# Fitting a minibinder to a DUF982 protein

How does a binder cover a greasy patch while also accommodating the charges around it? That is the problem posed by this site on a DUF982 domain-containing protein from an unclassified Mesorhizobium. Its helices present leucines, valines and a tryptophan, with glutamates and a lysine close by. All structures and binding effects described here come from computation, not from laboratory measurement.

Target sequence: MSLHWFSPPVPIKVRVGLTLNVSNVEAAGAELLRFTKKGKHWRRAVECVVAFGEGQASVADVRRTFRLAAKEEGVLMPEEVS

Starting binder, 84 residues: MIEIMRRLLGDEIYERVERAIRAAARNGESPKEITLRLMVEFAPELRRARRENGISESTFYKMLRSVVRELAAEEKALQGLENN

Backbone model:
């Protein structure tokens, strides 16, 4: 069984007034391809998604690295943790 | 590994995947970035190939990465010849 869901989602700013709640590994992968900075944290997140597919990383690992990549890209929004 | 992947995907889907790999390689994408692109862009086709052939997710993605590395290196070499 494939469980790819983030708990909680990672909110990112798509544009002024529009937040996308990135809720799974597949969505995170798609967003990584759109990022422009492509720095250290971006590279680690790409590696982590690939490692996840190969069974070498967890969903939590992908969430953590993706969140850092989103922060590096300047699009990370405050998380809704309730 | 290429011929195995062609058999798993079928000729039509394999050709689309190969074109995507070569195009991304010509655009300077790394093998890991290309692999991610395939995982995103061909998700349903890759899932179907895995299920139909009873291949574990981890084994399938290791095979995919190997094919990506091989085709990307080949395409970079060809690109070098075209530029000369």
């Amino acid at each position: 069984m494939s469980l790819h869901w983030f708990s909680p989602p990672v909110p990112i700013k798509v544009r002024v007034g529009l937040t996308l709640n990135v809720s799974n590994v597949e969505a995170a992968g798609a967003e990584l391809l759109r990022f422009t900075k492509k720095g250290k944290h971006w590279r680690r997140a790409v590696e982590c998604v690939v490692a996840f597919g190969e069974g070498q990383a967890s969903v939590a690992d992908v969430r953590r690295t993706f969140r850092l990549a989103a922060k590096e890209e300047g699009v990370l929004m405050p998380e809704e943790v309730s | 590994m290429i011929e195995i992947m062609r058999r798993l995907l079928g000729d039509e889907i394999y050709e689309r995947v190969e074109r995507a790999i070569r195009a991304a390689a010509r655009n300077g994408e790394s093998p890991k970035e290309i692999t991610l692109r395939l995982m995103v862009e061909f998700a349903p086709e890759l899932r179907r190939a895995r299920r139909e052939n009873g291949i574990s997710e981890s084994t399938f993605y290791k095979m995919l990465r190997s094919v990506v590395r091989e085709l990307a290196a080949e395409e970079k070499a060809l690109q070098g010849l075209e530029n000369n």

The binder's helix 3 lays T35, L36, M39 and V40 against the nonpolar patch, while its K32 and E33 pair with target E47 and K38. Helix 4 meets target G53 and E54. Every substitution is in the binder, and each mutant is made from, and compared with, the running best, initially the starting design.

## The nonpolar patch and its surroundings

What happens with M39->F and V40->L? Prediction: affinity falls sharply. In the starting design, M39 rests on target V50, and V40 on target G29, A30 and L33. The mutant cannot be placed reliably on the target. Both replacements are bulkier and may crowd the patch, though their effects cannot be separated.

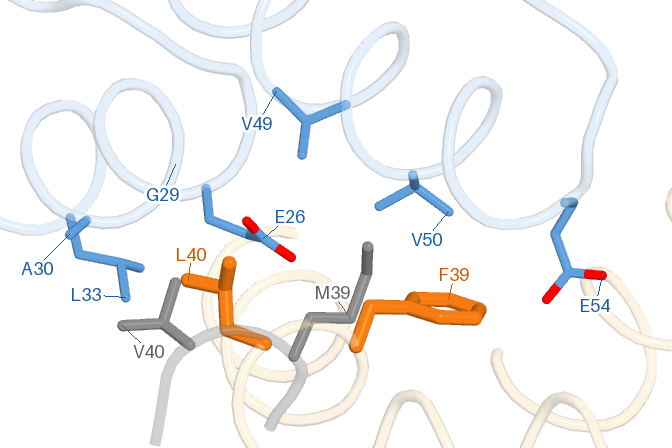
M39->F and V40->L near target G29, A30, L33 and V50, with old side chains gray, new ones orange and target residues blue. The close-ups each come from a single predicted structure, whose polar contacts are dashed; only those that persist from model to model count as bonds in the text.

How does R37->I fare alongside E57->L? Prediction: the pair underperforms badly in silico. R37 lies against target L33, and E57 grazes target H4 and G53. With both charges replaced by hydrocarbon, no dependable binding arrangement emerges, so extra nonpolar surface is not automatically useful.

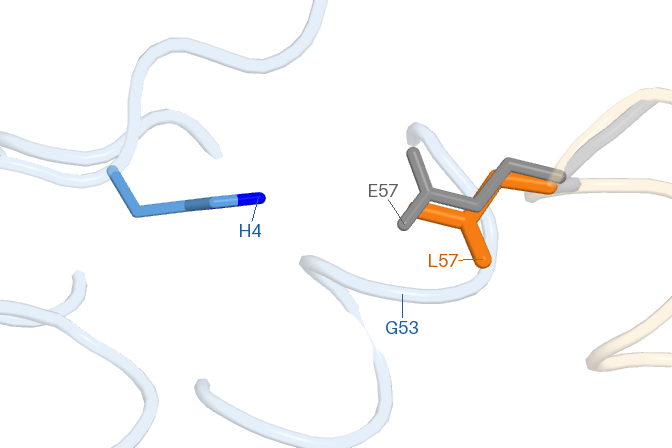
E57->L, overlaid on the earlier pose, near target H4 and G53.

Does the charge reversal R47->E matter? Prediction: affinity is much lower. Binder R47, on helix 3, makes no stable contact with the target, yet the mutant's placement becomes uncertain. The contacts do not explain this; added negative charge may be unwelcome near a site bearing glutamates.

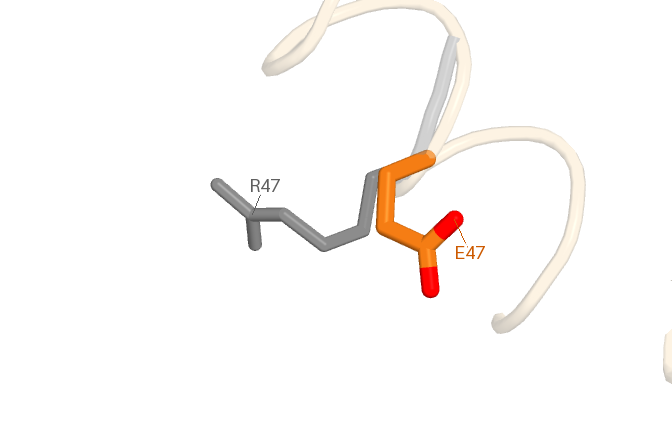
R47->E, overlaid on the earlier pose, with no target residue close enough to draw.

What about K32->R with E57->I? Prediction: the calculation strongly disfavors it. K32 forms a salt bridge, a pairing of opposite charges, with target E47. Arginine keeps the charge but changes its shape, while isoleucine makes peripheral position 57 nonpolar. Either could be why no convincing complex is found.

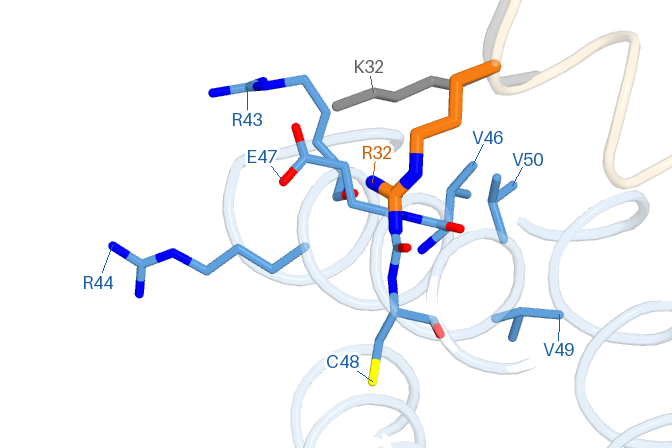
K32->R, overlaid on the earlier pose, near target R43, V46, E47 and V50.

What does K76->R do? Prediction: affinity is essentially unchanged. Neither side chain engages the target from this position on helix 4, and the charge is conserved. The running best keeps its lysine.

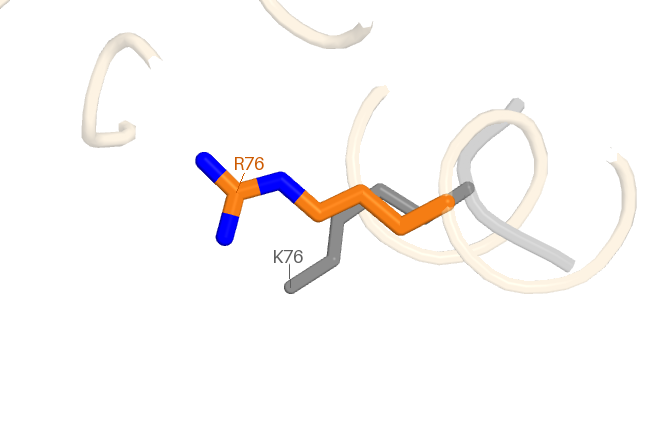
K76->R, with no target residue near enough to show.

What follows from L36->A and V40->I? Prediction: affinity decreases steeply. L36 sits in the middle of the patch, against target G29, L32, L33, V46 and V49. Alanine would probably leave a cavity there, while isoleucine adds bulk beside target A30. The mutant has no reliable pose in which to check either idea.

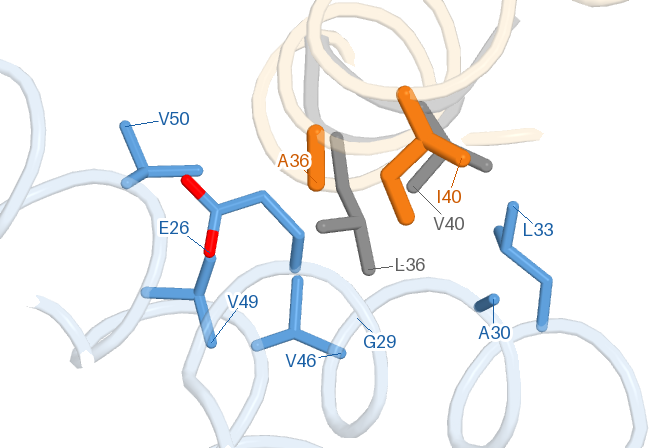
L36->A and V40->I, overlaid on the earlier pose, near target G29, A30, L33, V46 and V49.

How do E33->R and R37->Y perform together? Prediction: they underperform by a wide margin in silico, and the binding arrangement is unresolved. Binder E33 pairs with target K38 and leans on target W42. Arginine would set positive against positive, a plausible penalty, although the tyrosine beside target L33 may also contribute.

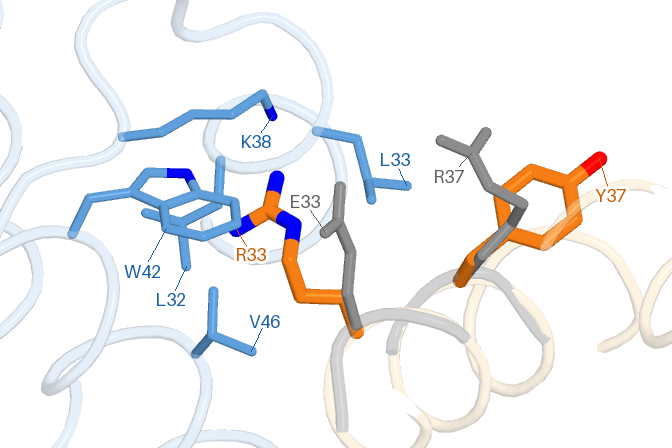
E33->R and R37->Y, overlaid on the earlier pose, near target L33, K38 and W42.

## The glycine rim and the neighboring helix

What changes with E57->S alone? Prediction: affinity holds about level. Where glutamate only brushes the target, serine forms a hydrogen bond to the backbone of target G53, and binder S58 gains one to the backbone of target E54. Such bonds at an edge may simply replace bonds to water. The substitution is not retained.

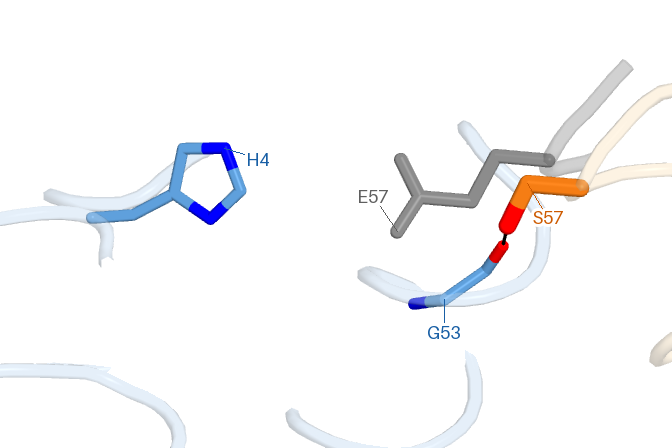
E57->S beside target H4 and G53.

What is the effect of E33->D with Y61->E? Prediction: affinity drops heavily, and no trustworthy complex is modelled. Aspartate is shorter than glutamate and may struggle to reach target K38. Meanwhile, the ring covering target G53 gives way to an acid that could repel target E54.

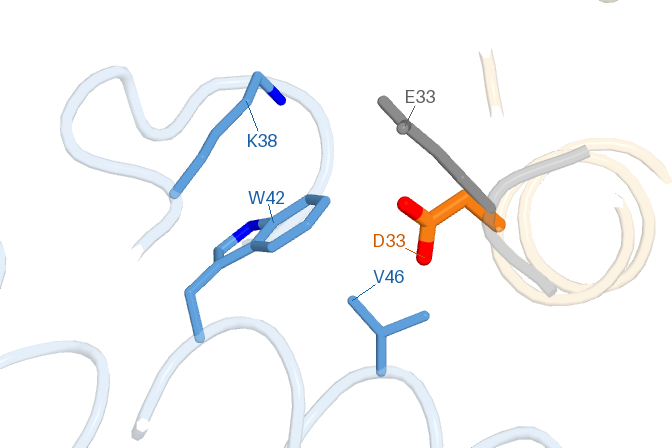
E33->D, overlaid on the earlier pose, near target K38, W42 and V46.

And R50->I with Y61->A? Prediction: this mutant is heavily disfavored by the calculation. Binder R50, on helix 3, has no lasting target contact, whereas Y61 lies on target G53. A positive charge and an aromatic ring disappear together, and without a credible pose neither can be singled out.

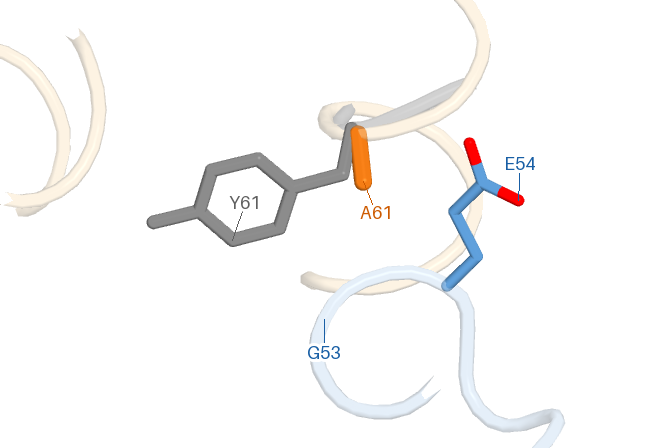
Y61->A, overlaid on the earlier pose, beside target G53 and E54.

What if M39->F is paired with V40->Y? Prediction: affinity is far lower. Two rings replace the side chains facing target V50, G29, A30 and L33, and the binder's placement is again doubtful. Crowding is a reasonable inference, but phenylalanine is shared with the first mutant and could account for both results.

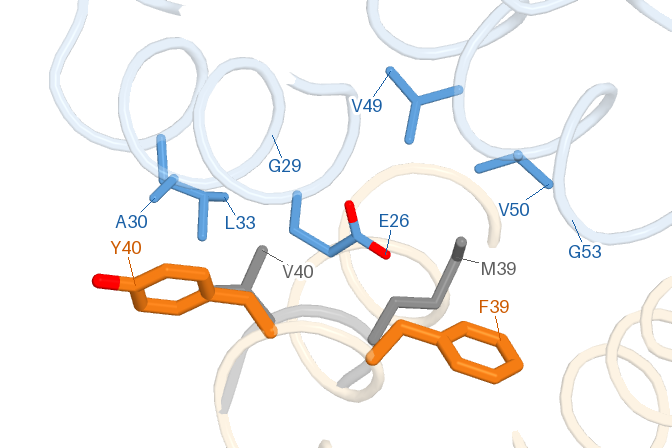
M39->F and V40->Y, overlaid on the earlier pose, near target G29, A30, L33 and V50.

## Outer positions and the acidic edge

What does the reversal E52->R bring? Prediction: affinity rises, and this mutant becomes the running best. Position 52, on helix 3, has no persistent target contact before or after, so direct interactions offer no explanation. A more positive binder may suit the site's glutamates, which would also fit the R47->E result.

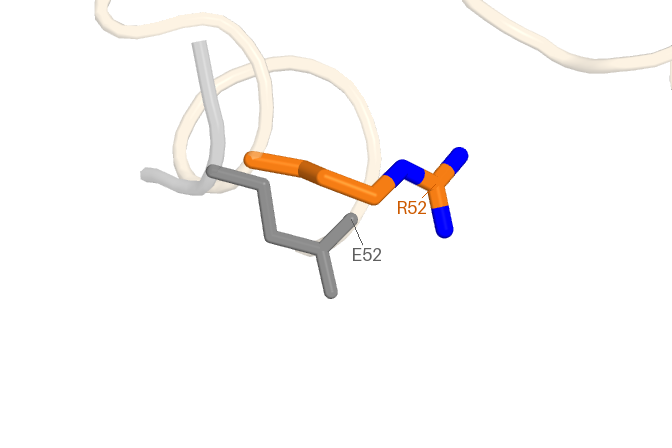
E52->R, with no target residue within drawing range.

How do P31->N and T59->D compare? Prediction: affinity decreases, and the running best stands. These positions, on helices 3 and 4, stay out of steady contact with the target in both designs. The cause is unclear, though losing proline could alter the start of helix 3, and aspartate adds negative charge.

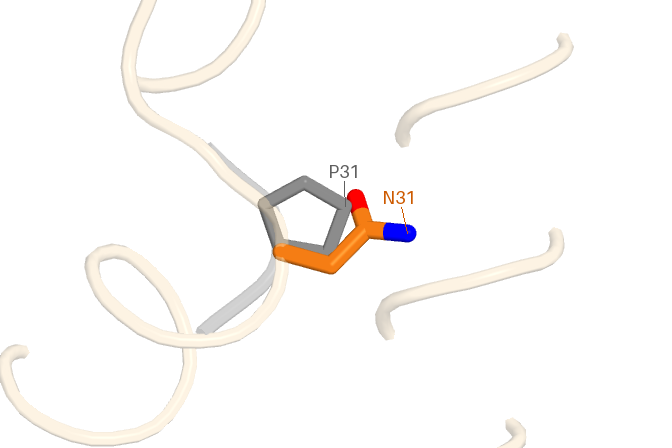
P31->N, with no target residue close enough to appear.

What comes of M39->Q and K62->R? Prediction: the mutant greatly underperforms in silico and has no well-defined pose. Glutamine puts a polar amide where methionine meets target V50, and arginine puts a broader charged group where lysine lies along target E54. Either change could disturb the fit.

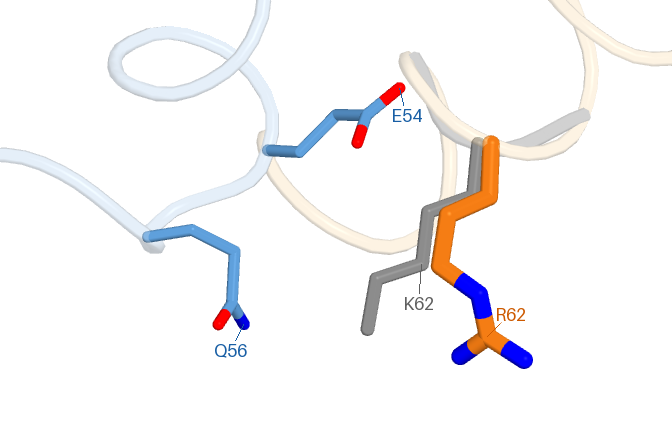
K62->R, overlaid on the earlier pose, near target E54 and Q56.

What about S58->K together with R65->Q? Prediction: affinity falls a long way. Position 58 shifts its contact from target E54 to G55. Q65 still touches target E54 but cannot keep arginine's salt bridge. Elsewhere, binder K32 gains contact with target V50, and binder R37 leaves target L33. The lost bridge is a likely contributor, though it is not tested alone.

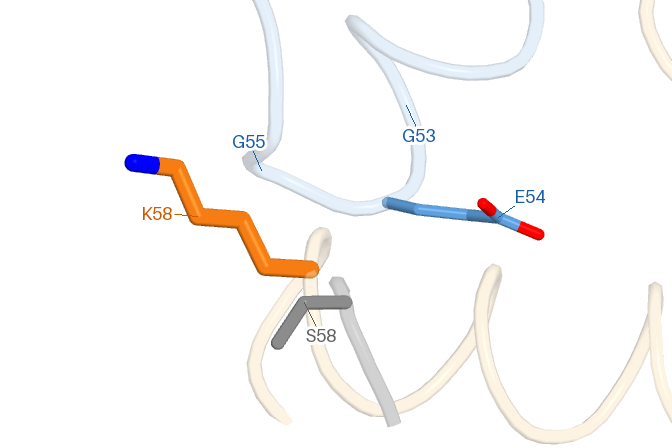
S58->K beside target G53, E54 and G55.

## The flanks of the patch

What results from E33->L with Y61->A? Prediction: affinity increases, and both substitutions enter the running best. Leucine keeps the contact with target W42 but gives up the salt bridge to target K38. Alanine touches target E54 as well as G53, while binder M39 loses contact with target V50.

A smaller residue at 61 may let helix 4 settle closer, or leucine may suit the tryptophan. Since Y61->A is tolerated here, R50->I becomes the likelier culprit in their earlier pairing, although the surrounding sequence differs.

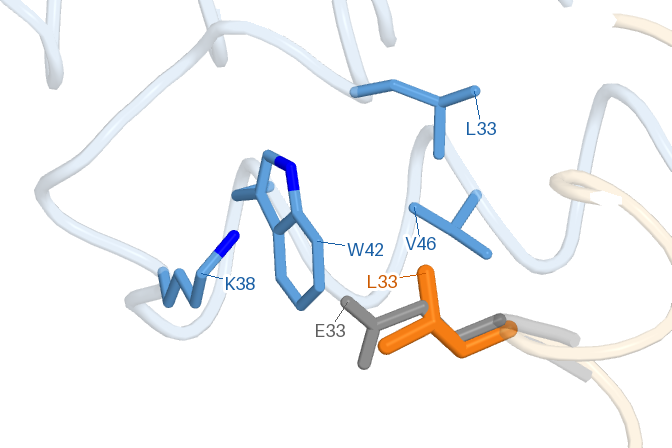
E33->L near target L33, K38, W42 and V46.

How does E57->S do in company with M63->K? Prediction: affinity is lower, so neither is kept. Serine now only skims target G53, without the earlier hydrogen bond, and position 63 on helix 4 makes no steady target contact either way. Because E57->S alone was neutral in the starting design, suspicion leans toward M63->K, which might unsettle the binder's own packing.

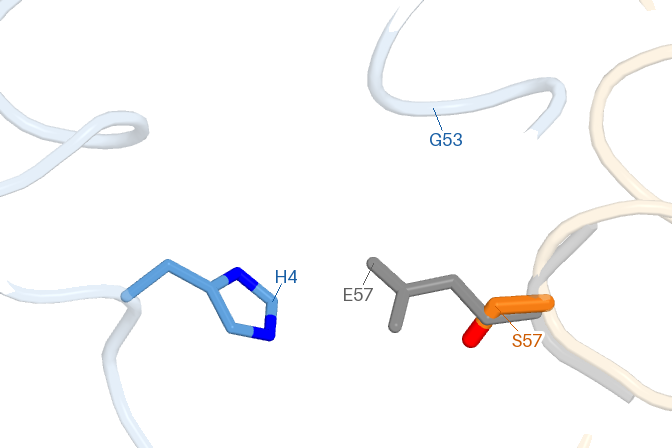
E57->S near target H4 and G53.

What happens with K32->A and L33->E? Prediction: the calculation favors this mutant, which takes over as the running best. Binder E33 regains its salt bridge with target K38 and still rests on W42. Alanine keeps the contact with target E47, to which K32 was no longer forming a salt bridge. Binder V40 loses its contact with target G29.

The restored charge pair, the trimmed lysine or both may be responsible. With glutamate back, the gain over the E52->R design rests on K32->A and Y61->A together.

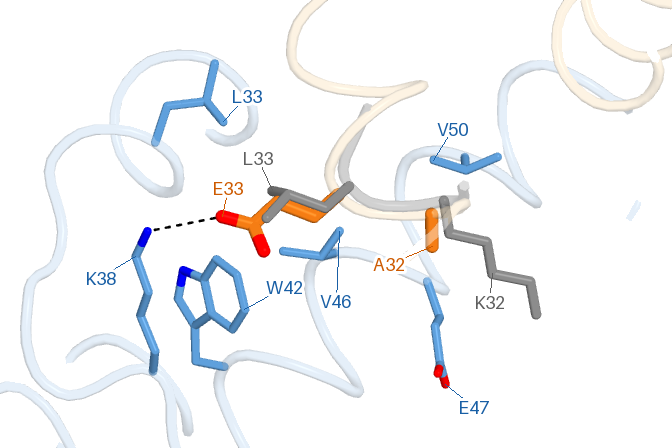
K32->A and L33->E near target K38, W42, E47 and V50.

Do L38->I and V68->A make a difference? Prediction: affinity stays much the same, and the running best is unchanged. These binder positions, on helices 3 and 4, have no consistent target contact in either form, and the modest nonpolar swaps appear to be tolerated.

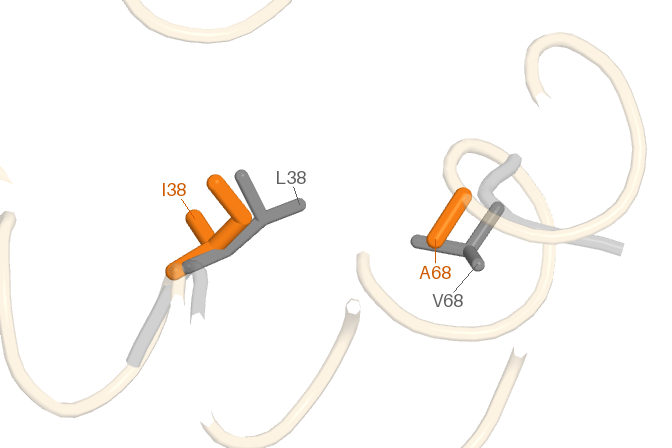
L38->I and V68->A, with no target residue close enough to draw.

## The resulting complex

The best design overall carries K32->A, E52->R and Y61->A. Its predicted affinity is far higher than that of the starting design, and its interface is modelled with confidence.

Final sequence: MIEIMRRLLGDEIYERVERAIRAAARNGESPAEITLRLMVEFAPELRRARRRNGISESTFAKMLRSVVRELAAEEKALQGLENN

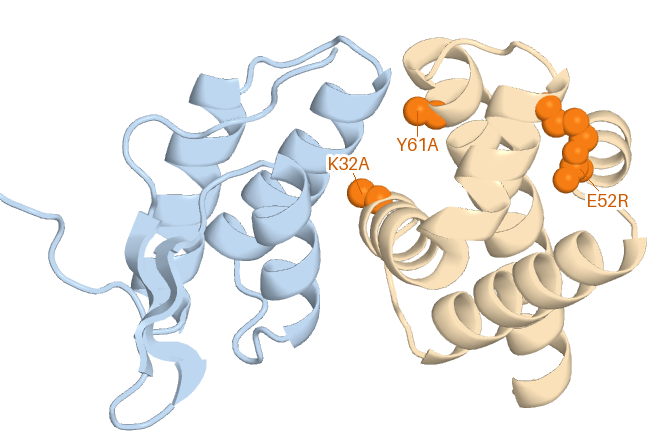
The whole final complex, with the target pale blue, the binder pale orange and side chains that differ from the start as orange spheres.

## What this target wants

The predictions favor an aliphatic center on helix 3. Binder L36 covers target G29, L32, L33, V46 and V49, supported by V40 on target A30 and L33, and by T35 on target V50. Mutants that shrink L36, enlarge V40 or replace M39 all fare poorly in the calculation, though each carries a second substitution.

On the flanks, the predictions favor glutamate at binder 33, reaching target K38 across W42, although leucine is also accommodated. Binder R37 rests on target L33, despite lying near the like charge of target K38. Target E54 is met by binder S58, A61, K62 and R65, with the arginine supplying a salt bridge and also touching target V50. Small side chains at binder 32 and 61 are favored in combination.

Away from the contacts, single substitutions support arginine over glutamate at binder 47 and 52. The predictions therefore suggest avoiding added negative charge there and, more tentatively, extra bulk over the central patch, large nonpolar residues at binder 57 and loss of the charge pair with target E54.